The binder covers a largely hydrophobic surface of NifS, a nitrogen fixation protein from Enterobacterales, where loops and helices bring together phenylalanines, leucines and prolines, with a few arginines among them.

The target sequence is: MENKAIYFIHSPSPLLGRSPLQRGFFPYALTDKYIKALQGELDKRDFGWKVFADDTESNVEVLIARTPALLVCAPGLRFLFSHRGFDADKIVWLNVIEYTSANPKPVIKRLLELNAAFRS

The starting design is an 85-residue minibinder: SWELIMKLAMVMEQIVEIANNNGYKTKTEIFNGRRYLNIYKDGKIVLAVDITFLDKILEGASDEEIQYYLNYVKRMKEKLKKIVN

Modelled complex:
């Protein structure tokens, strides 16, 4: 079993009294495209991380318990994702261009930075 | 339309970039049921941007409403530019 899970956060955090079916700003197809591009780049580099679409409804307590290697957040979630208690160094905030172009480089860079610090 | 939402998100990210590039800090805070993007200098709020409209957009805003909010955040960006000069 791999300990290298990456979750893509695509929906705002639920608020008290809000529907649990909250959606993000953008079509889910863009999230799916990004995940596939990122997983492809990880596989090309023979990296062992596995990318999943978030299935916790942006529940940061559940995400913390899963101890993922990284969270990758769709644009706008900087303002709408409540991530209290999660290591901020392990969150990548995609901008609109990176997300819509399915550019995996910001995520790859962060993973390499975290691994370089770990290897020191 | 999500194209308009994309433009809105880009302007909001530009506000954060301007603040960070000039040594200011940003924080999203909820106060009295409203969501604010607060810009801090030396521990004091120098600009508070009411971003409660993001929650309304998630509930289903018309393109006319989204354009109104886009214009609002563009004005806030210009206000921040004047503050950091």
């Amino acid at each position: 079993m791999e300990n290298k899970a990456i979750y893509f956060i695509h929906s705002p955090s639920p608020l008290l009294g809000r529907s649990p079916l909250q959606r993000g700003f953008f079509p889910y197809a863009l999230t799916d495209k990004y995940i596939k591009a990122l997983q492809g780049e990880l596989d090309k580099r023979d990296f062992g991380w596995k990318v999943f679409a978030d299935d916790t409804e942006s529940n940061v307590e559940v995400l913390i318990a899963r101890t993922p290697a990284l969270l990758v957040c769709a644009p706008g979630l900087r303002f709408l994702f409540s991530h209290r208690g999660f290591d901020a160094d392990k969150i990548v905030w995609l901008n609109v261009i990176e997300y819509t172009s399915a550019n995996p480089k910001p995520v790859i860079k962060r993973l390499l930075e975290l691994n370089a610090a770990f290897r020191s | 339309s999500w194209e308009l939402i994309m433009k809105l998100a880009m302007v909001m990210e530009q506000i954060v970039e301007i603040a960070n590039n000039n040594g200011y800090k940003t924080k999203t805070e909820i106060f009295n049921g409203r969501r604010y993007l607060n810009i801090y200098k030396d521990g004091k709020i120098v600009l508070a941007v009411d971003i409660t409209f993001l929650d309304k957009i998630l509930e289903g805003a018309s393109d006319e409403e989204i354009q109104y909010y886009l214009n609002y955040v563009k004005r806030m960006k210009e206000k921040l530019k004047k503050i950091v000069n």

Every structure here is computed, and every binding outcome is read from those models rather than measured.

At the start, the binder's first helix runs across the target's F25, F26, P27, V96, T100, R78 and F79. Two strands and a loop also reach NifS F79, while the second helix meets the target's P12, R18, G24, F25, F79 and L80. Each mutant is made from, and compared with, the best design so far, the working design. Replacements carry forward only where noted.

Replacing R with A at position 35 makes predicted binding much weaker. From the second strand, the arginine hydrogen-bonds to the backbone of NifS F79 and lies against L80 next to it. Alanine can offer neither that bond nor that reach, which may be why the mutant has no reliable placement.

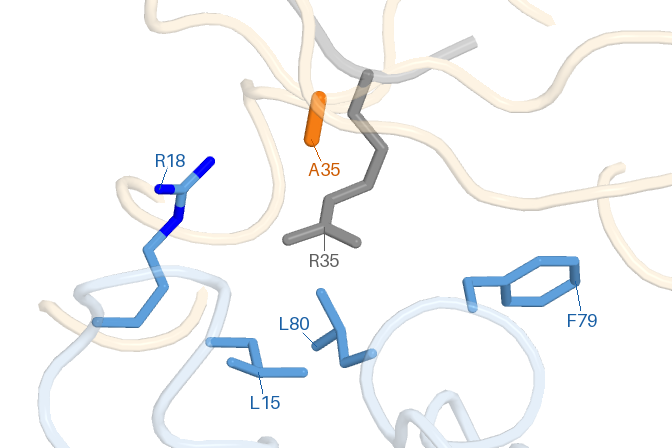
R to A at position 35, with the old side chain gray, the new one orange, and target residues L15, R18, F79 and L80 blue. Only one of the repeated predictions is pictured each time, with dashes for its possible hydrogen bonds; the text counts only contacts that most of the models share.

T to F at position 28 gives weaker predicted binding. This first-strand threonine touches the target's F79, and a ring may be too big for the space, though the modelled complex is too uncertain to show it.

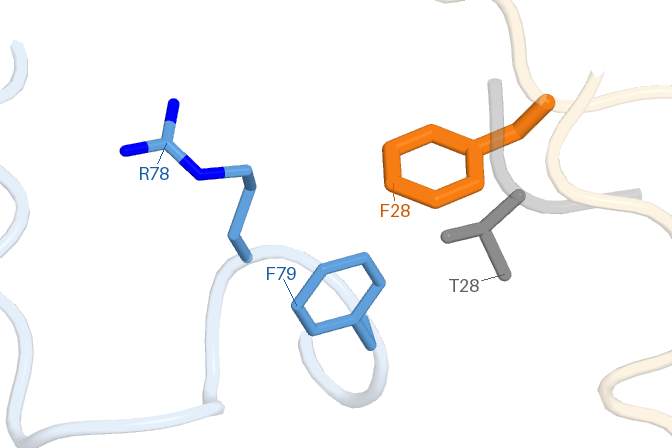
T to F at position 28, beside NifS R78 and F79.

With L to R at position 37, predicted binding is far weaker. The second-strand leucine rests on NifS F79, so the replacement probably forces a long, charged side chain into nonpolar surroundings. No convincing bound arrangement emerges.

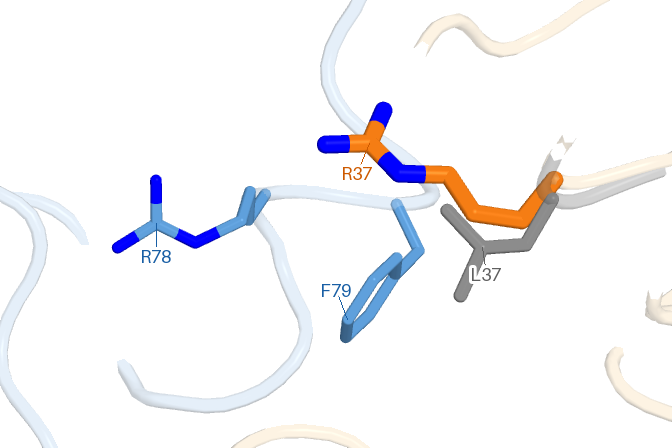
L to R at position 37, laid onto the earlier pose, with NifS R78 and F79.

The next mutant pairs V to L at position 16 with D to A at position 55, and predicted binding is much weaker. The valine, in the first helix, contacts the target's R78 and F79; the aspartate, in the second, forms a salt bridge with NifS R18. Crowding or the missing charge could be responsible, but two replacements and an unreliable model leave the cause open.

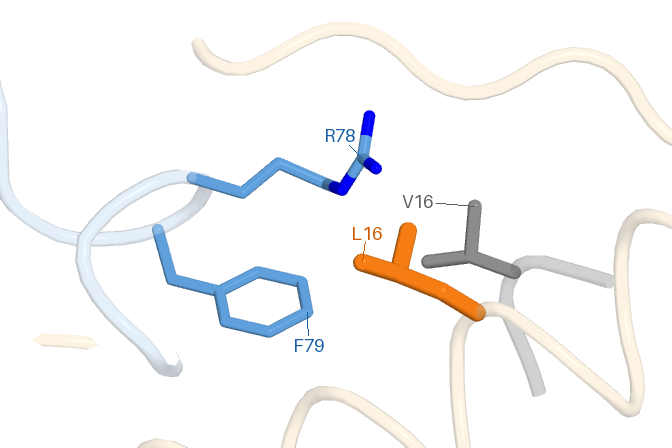
V to L at position 16, laid onto the earlier pose, with NifS R78 and F79.

E to L at position 13 sharply weakens predicted binding. Leucine cannot reproduce this first-helix glutamate's salt bridge with NifS R78, and the binder's placement becomes doubtful. The site seems to need a polar partner.

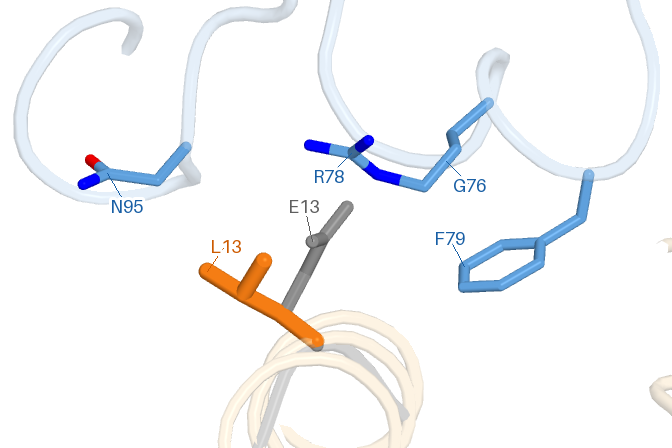
E to L at position 13, laid onto the earlier pose, with NifS G76, R78, F79 and N95.

I to F at position 51 leaves predicted binding about the same. This loop position still meets NifS F79, but the binder shifts. Its I5 and I57 leave the target's F25, its M6 moves from NifS V96 to F25, and its first helix picks up the target's P75 and G76. Gains and losses apparently balance.

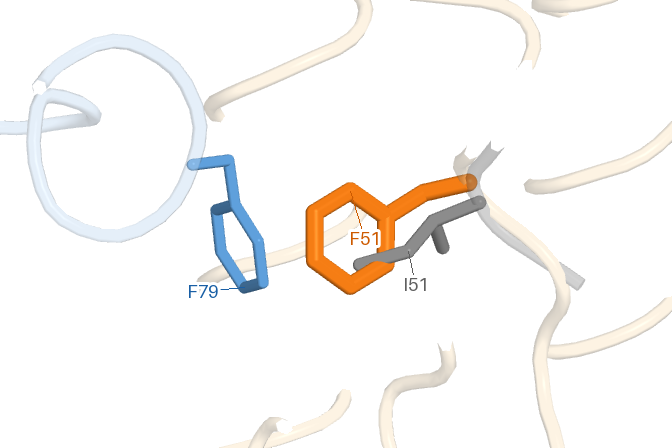
I to F at position 51 beside NifS F79, with the old binder laid onto the new pose.

After L to P at position 58, predicted binding is essentially unchanged. The second-helix leucine touches the target's P12, G24, F25 and L80, whereas proline keeps only F25. A new contact between binder I5 and NifS F26 may compensate in part.

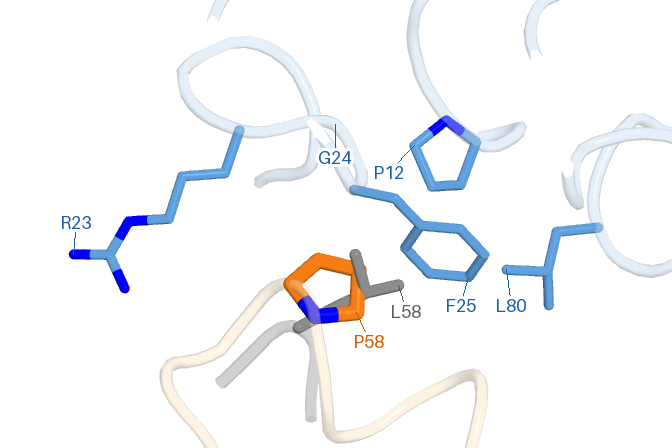
L to P at position 58, among NifS P12, G24, F25 and L80.

Together, T to V at position 28 and D to I at position 55 make predicted binding stronger, and both enter the working design. Valine keeps the contact with NifS F79 while exchanging a hydroxyl for a methyl. Isoleucine trades the salt bridge to the target's R18 for packing against its L15. Both make the interface more hydrophobic, but their contributions cannot be separated.

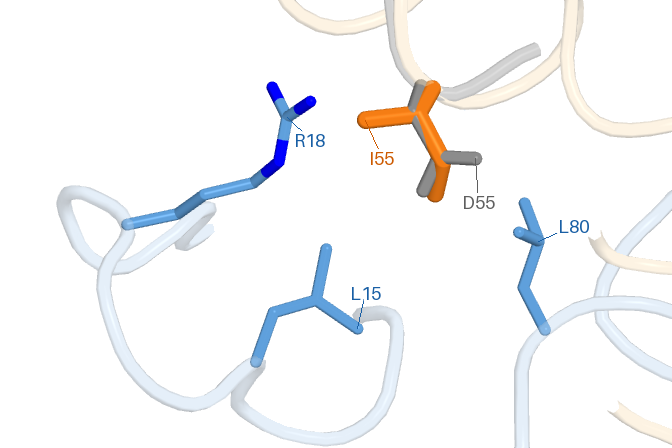
D to I at position 55, near NifS L15, R18 and L80.

L to T at position 54 weakens predicted binding. From the second helix, leucine spans the target's F25, F79 and L80. The shorter, more polar threonine reaches only L80, and losing both rings is the likely cost.

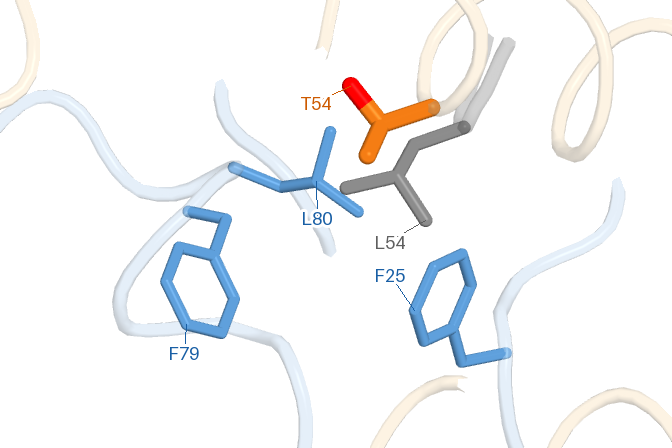
L to T at position 54, with NifS F25, F79 and L80.

L to S at position 37 makes little difference to predicted binding. Serine still touches NifS F79, suggesting that arginine's earlier penalty comes from its charge or bulk more than from the loss of leucine.

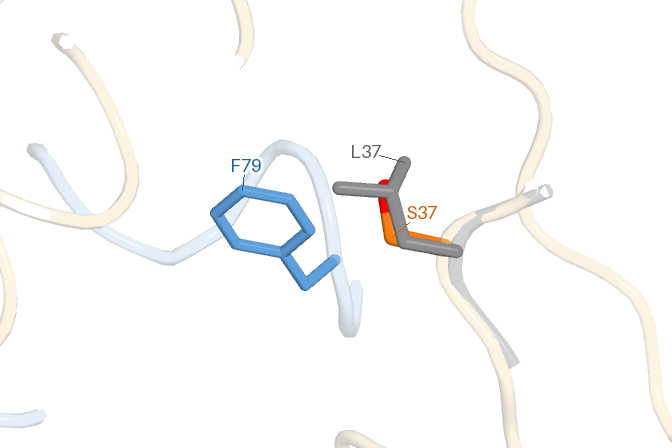
L to S at position 37, next to NifS F79.

For I to Y at position 51, predicted binding is much weaker. Tyrosine stays on NifS F79, but binder R35 loses both its hydrogen bond and its contact with the target's L80, and binder L58 leaves NifS G24. Since phenylalanine is tolerated, albeit in the starting design, the extra hydroxyl is a reasonable suspect.

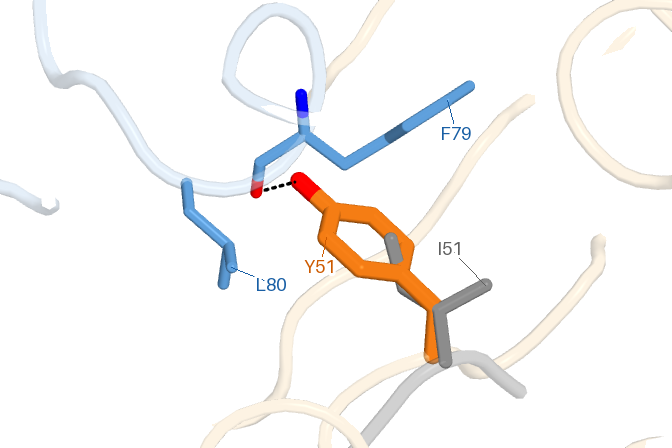
I to Y at position 51, with NifS F79 and L80.

Combining I to A at position 55 with E to A at position 59 yields weaker predicted binding. The second helix gives up its packing against NifS L15 and its remaining salt bridge to the target's R18, and neither alanine makes a lasting contact. Either loss could matter.

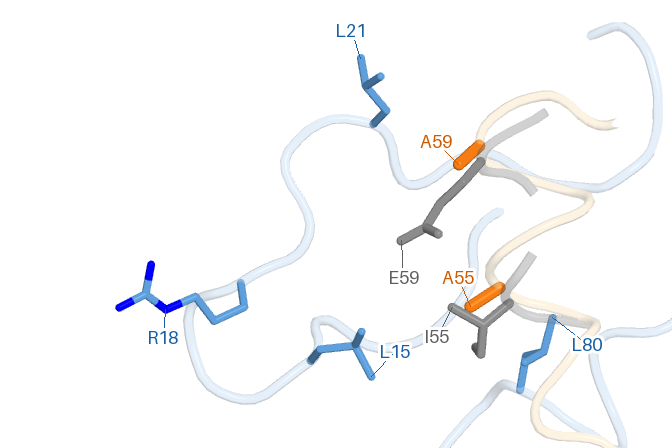
I to A at position 55 and E to A at position 59, near NifS L15, R18, L21 and L80.

L to P at position 58, now made alongside V28 and I55, weakens predicted binding. Here the leucine also reaches NifS L21, while proline again keeps only the target's F25, this time with no gain elsewhere. The cost of a replacement evidently depends on the design that receives it.

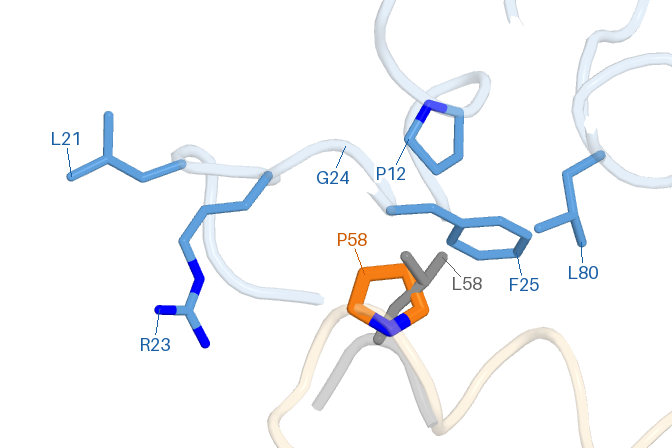
L to P at position 58, among NifS P12, L21, G24, F25 and L80.

With I to W at position 55, predicted binding is weaker. Tryptophan retains the contact with NifS L15 and adds one with its R18, so the contacts do not explain the decline.

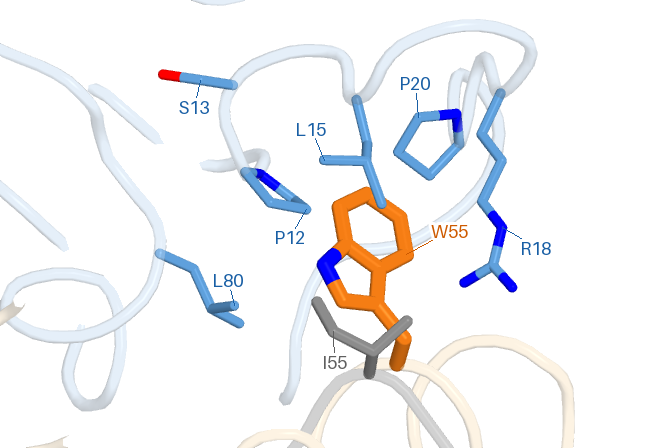
I to W at position 55, near NifS P12, L15, R18 and L80.

A to L at position 9 makes predicted binding much stronger, and this mutant becomes the working design. Alanine, in the first helix, only grazes NifS V96. Leucine extends to the target's F25, F26, P75 and G76, probably filling a hydrophobic hollow between two loops.

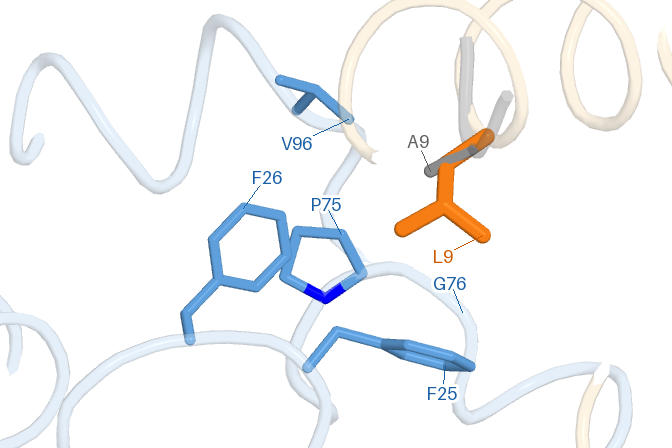
A to L at position 9, with NifS F25, F26, P75, G76 and V96.

R to M at position 35 leads to weaker predicted binding. Methionine keeps NifS L80 and adds the target's L16, but cannot hydrogen-bond to its F79 backbone. Elsewhere, binder I30 and L58 gain contacts with NifS L16 and R23 respectively, while binder I55 loses the target's L15. Taken with the alanine mutant, this suggests that packing cannot substitute for arginine's hydrogen bond.

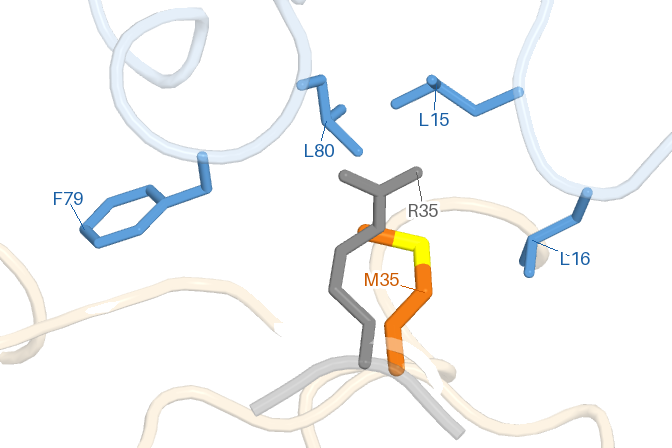
R to M at position 35, with NifS L15, L16, F79 and L80.

On changing I to V at position 57, predicted binding holds roughly steady. Both side chains reach NifS F25 from the second helix, so the extra carbon seems dispensable.

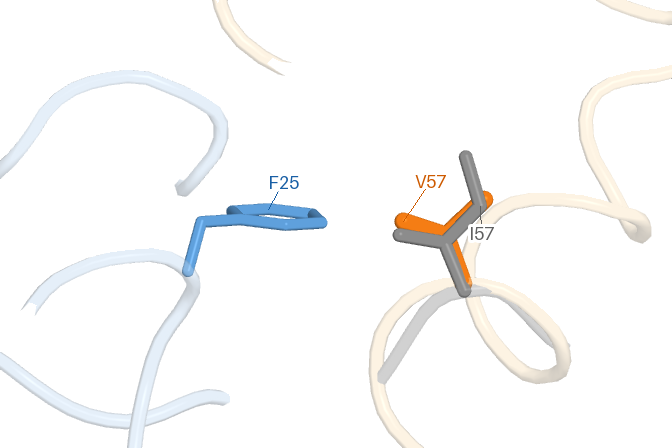
I to V at position 57, beside NifS F25.

L to F at position 9 with L to Q at position 58 leaves predicted binding much as it is. Phenylalanine keeps leucine's partners. Glutamine holds the target's P12 and F25 but exchanges its L21, G24 and L80 for L15 and a hydrogen bond to the S13 backbone. Binder I5 gains NifS F26, while binder M10, V16 and L54 lose the target's I97, R78 and F25 respectively. The replacements may each be neutral, or may cancel.

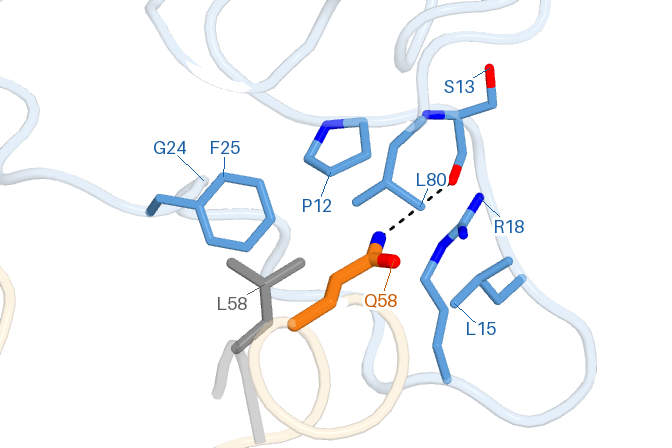
L to Q at position 58, with NifS P12, S13, L15 and F25.

W to L at position 2 strengthens predicted binding and is kept. At the start of the first helix, both side chains lie against the target's F26 and P27. Leucine may fit more comfortably, but the contacts alone give no reason.

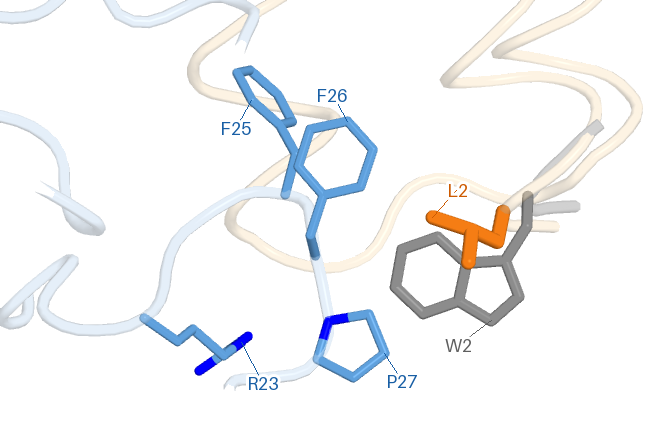
W to L at position 2, near NifS F25, F26 and P27.

This mutant, carrying L2, L9, V28 and I55, is the best overall, with much stronger predicted binding than the start and a confidently modelled interface.

Its sequence is: SLELIMKLLMVMEQIVEIANNNGYKTKVEIFNGRRYLNIYKDGKIVLAVDITFLIKILEGASDEEIQYYLNYVKRMKEKLKKIVN

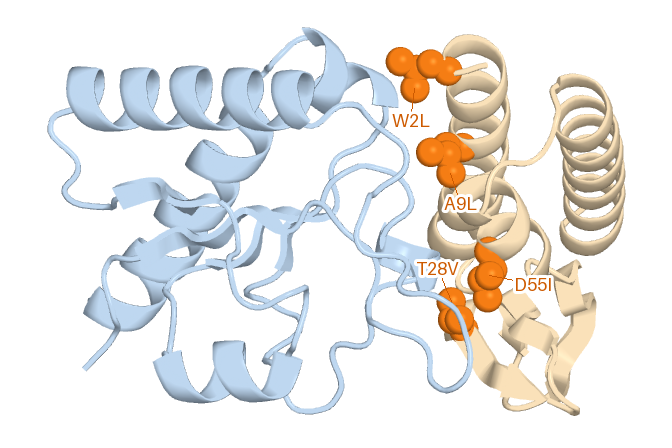
The whole final complex, with NifS pale blue, the binder pale orange, and side chains that differ from the start as orange spheres.

Against this target, the predictions favor medium-sized hydrophobic side chains around NifS F25, F26 and F79. Binder position 9 benefits from enough bulk to reach both target loops, leucine at 54 links the F25 and F79 rings, and leucine does better than tryptophan at 2. Valine at 28 and isoleucine at 55 are favored as a pair, and leucine at 58 gives broad coverage, though its value depends on context.

The models also favor keeping two polar binder residues. R35 bonds to the target's F79 backbone, and E13, initially paired with NifS R78, ends up against the target's N95 and hydrogen-bonded to its V96 backbone. They argue against nonpolar replacements at those two positions, and against phenylalanine at 28, arginine at 37, tyrosine at 51, threonine at 54, tryptophan at 55, proline at 58, or trimming 55 and 59 together to alanine.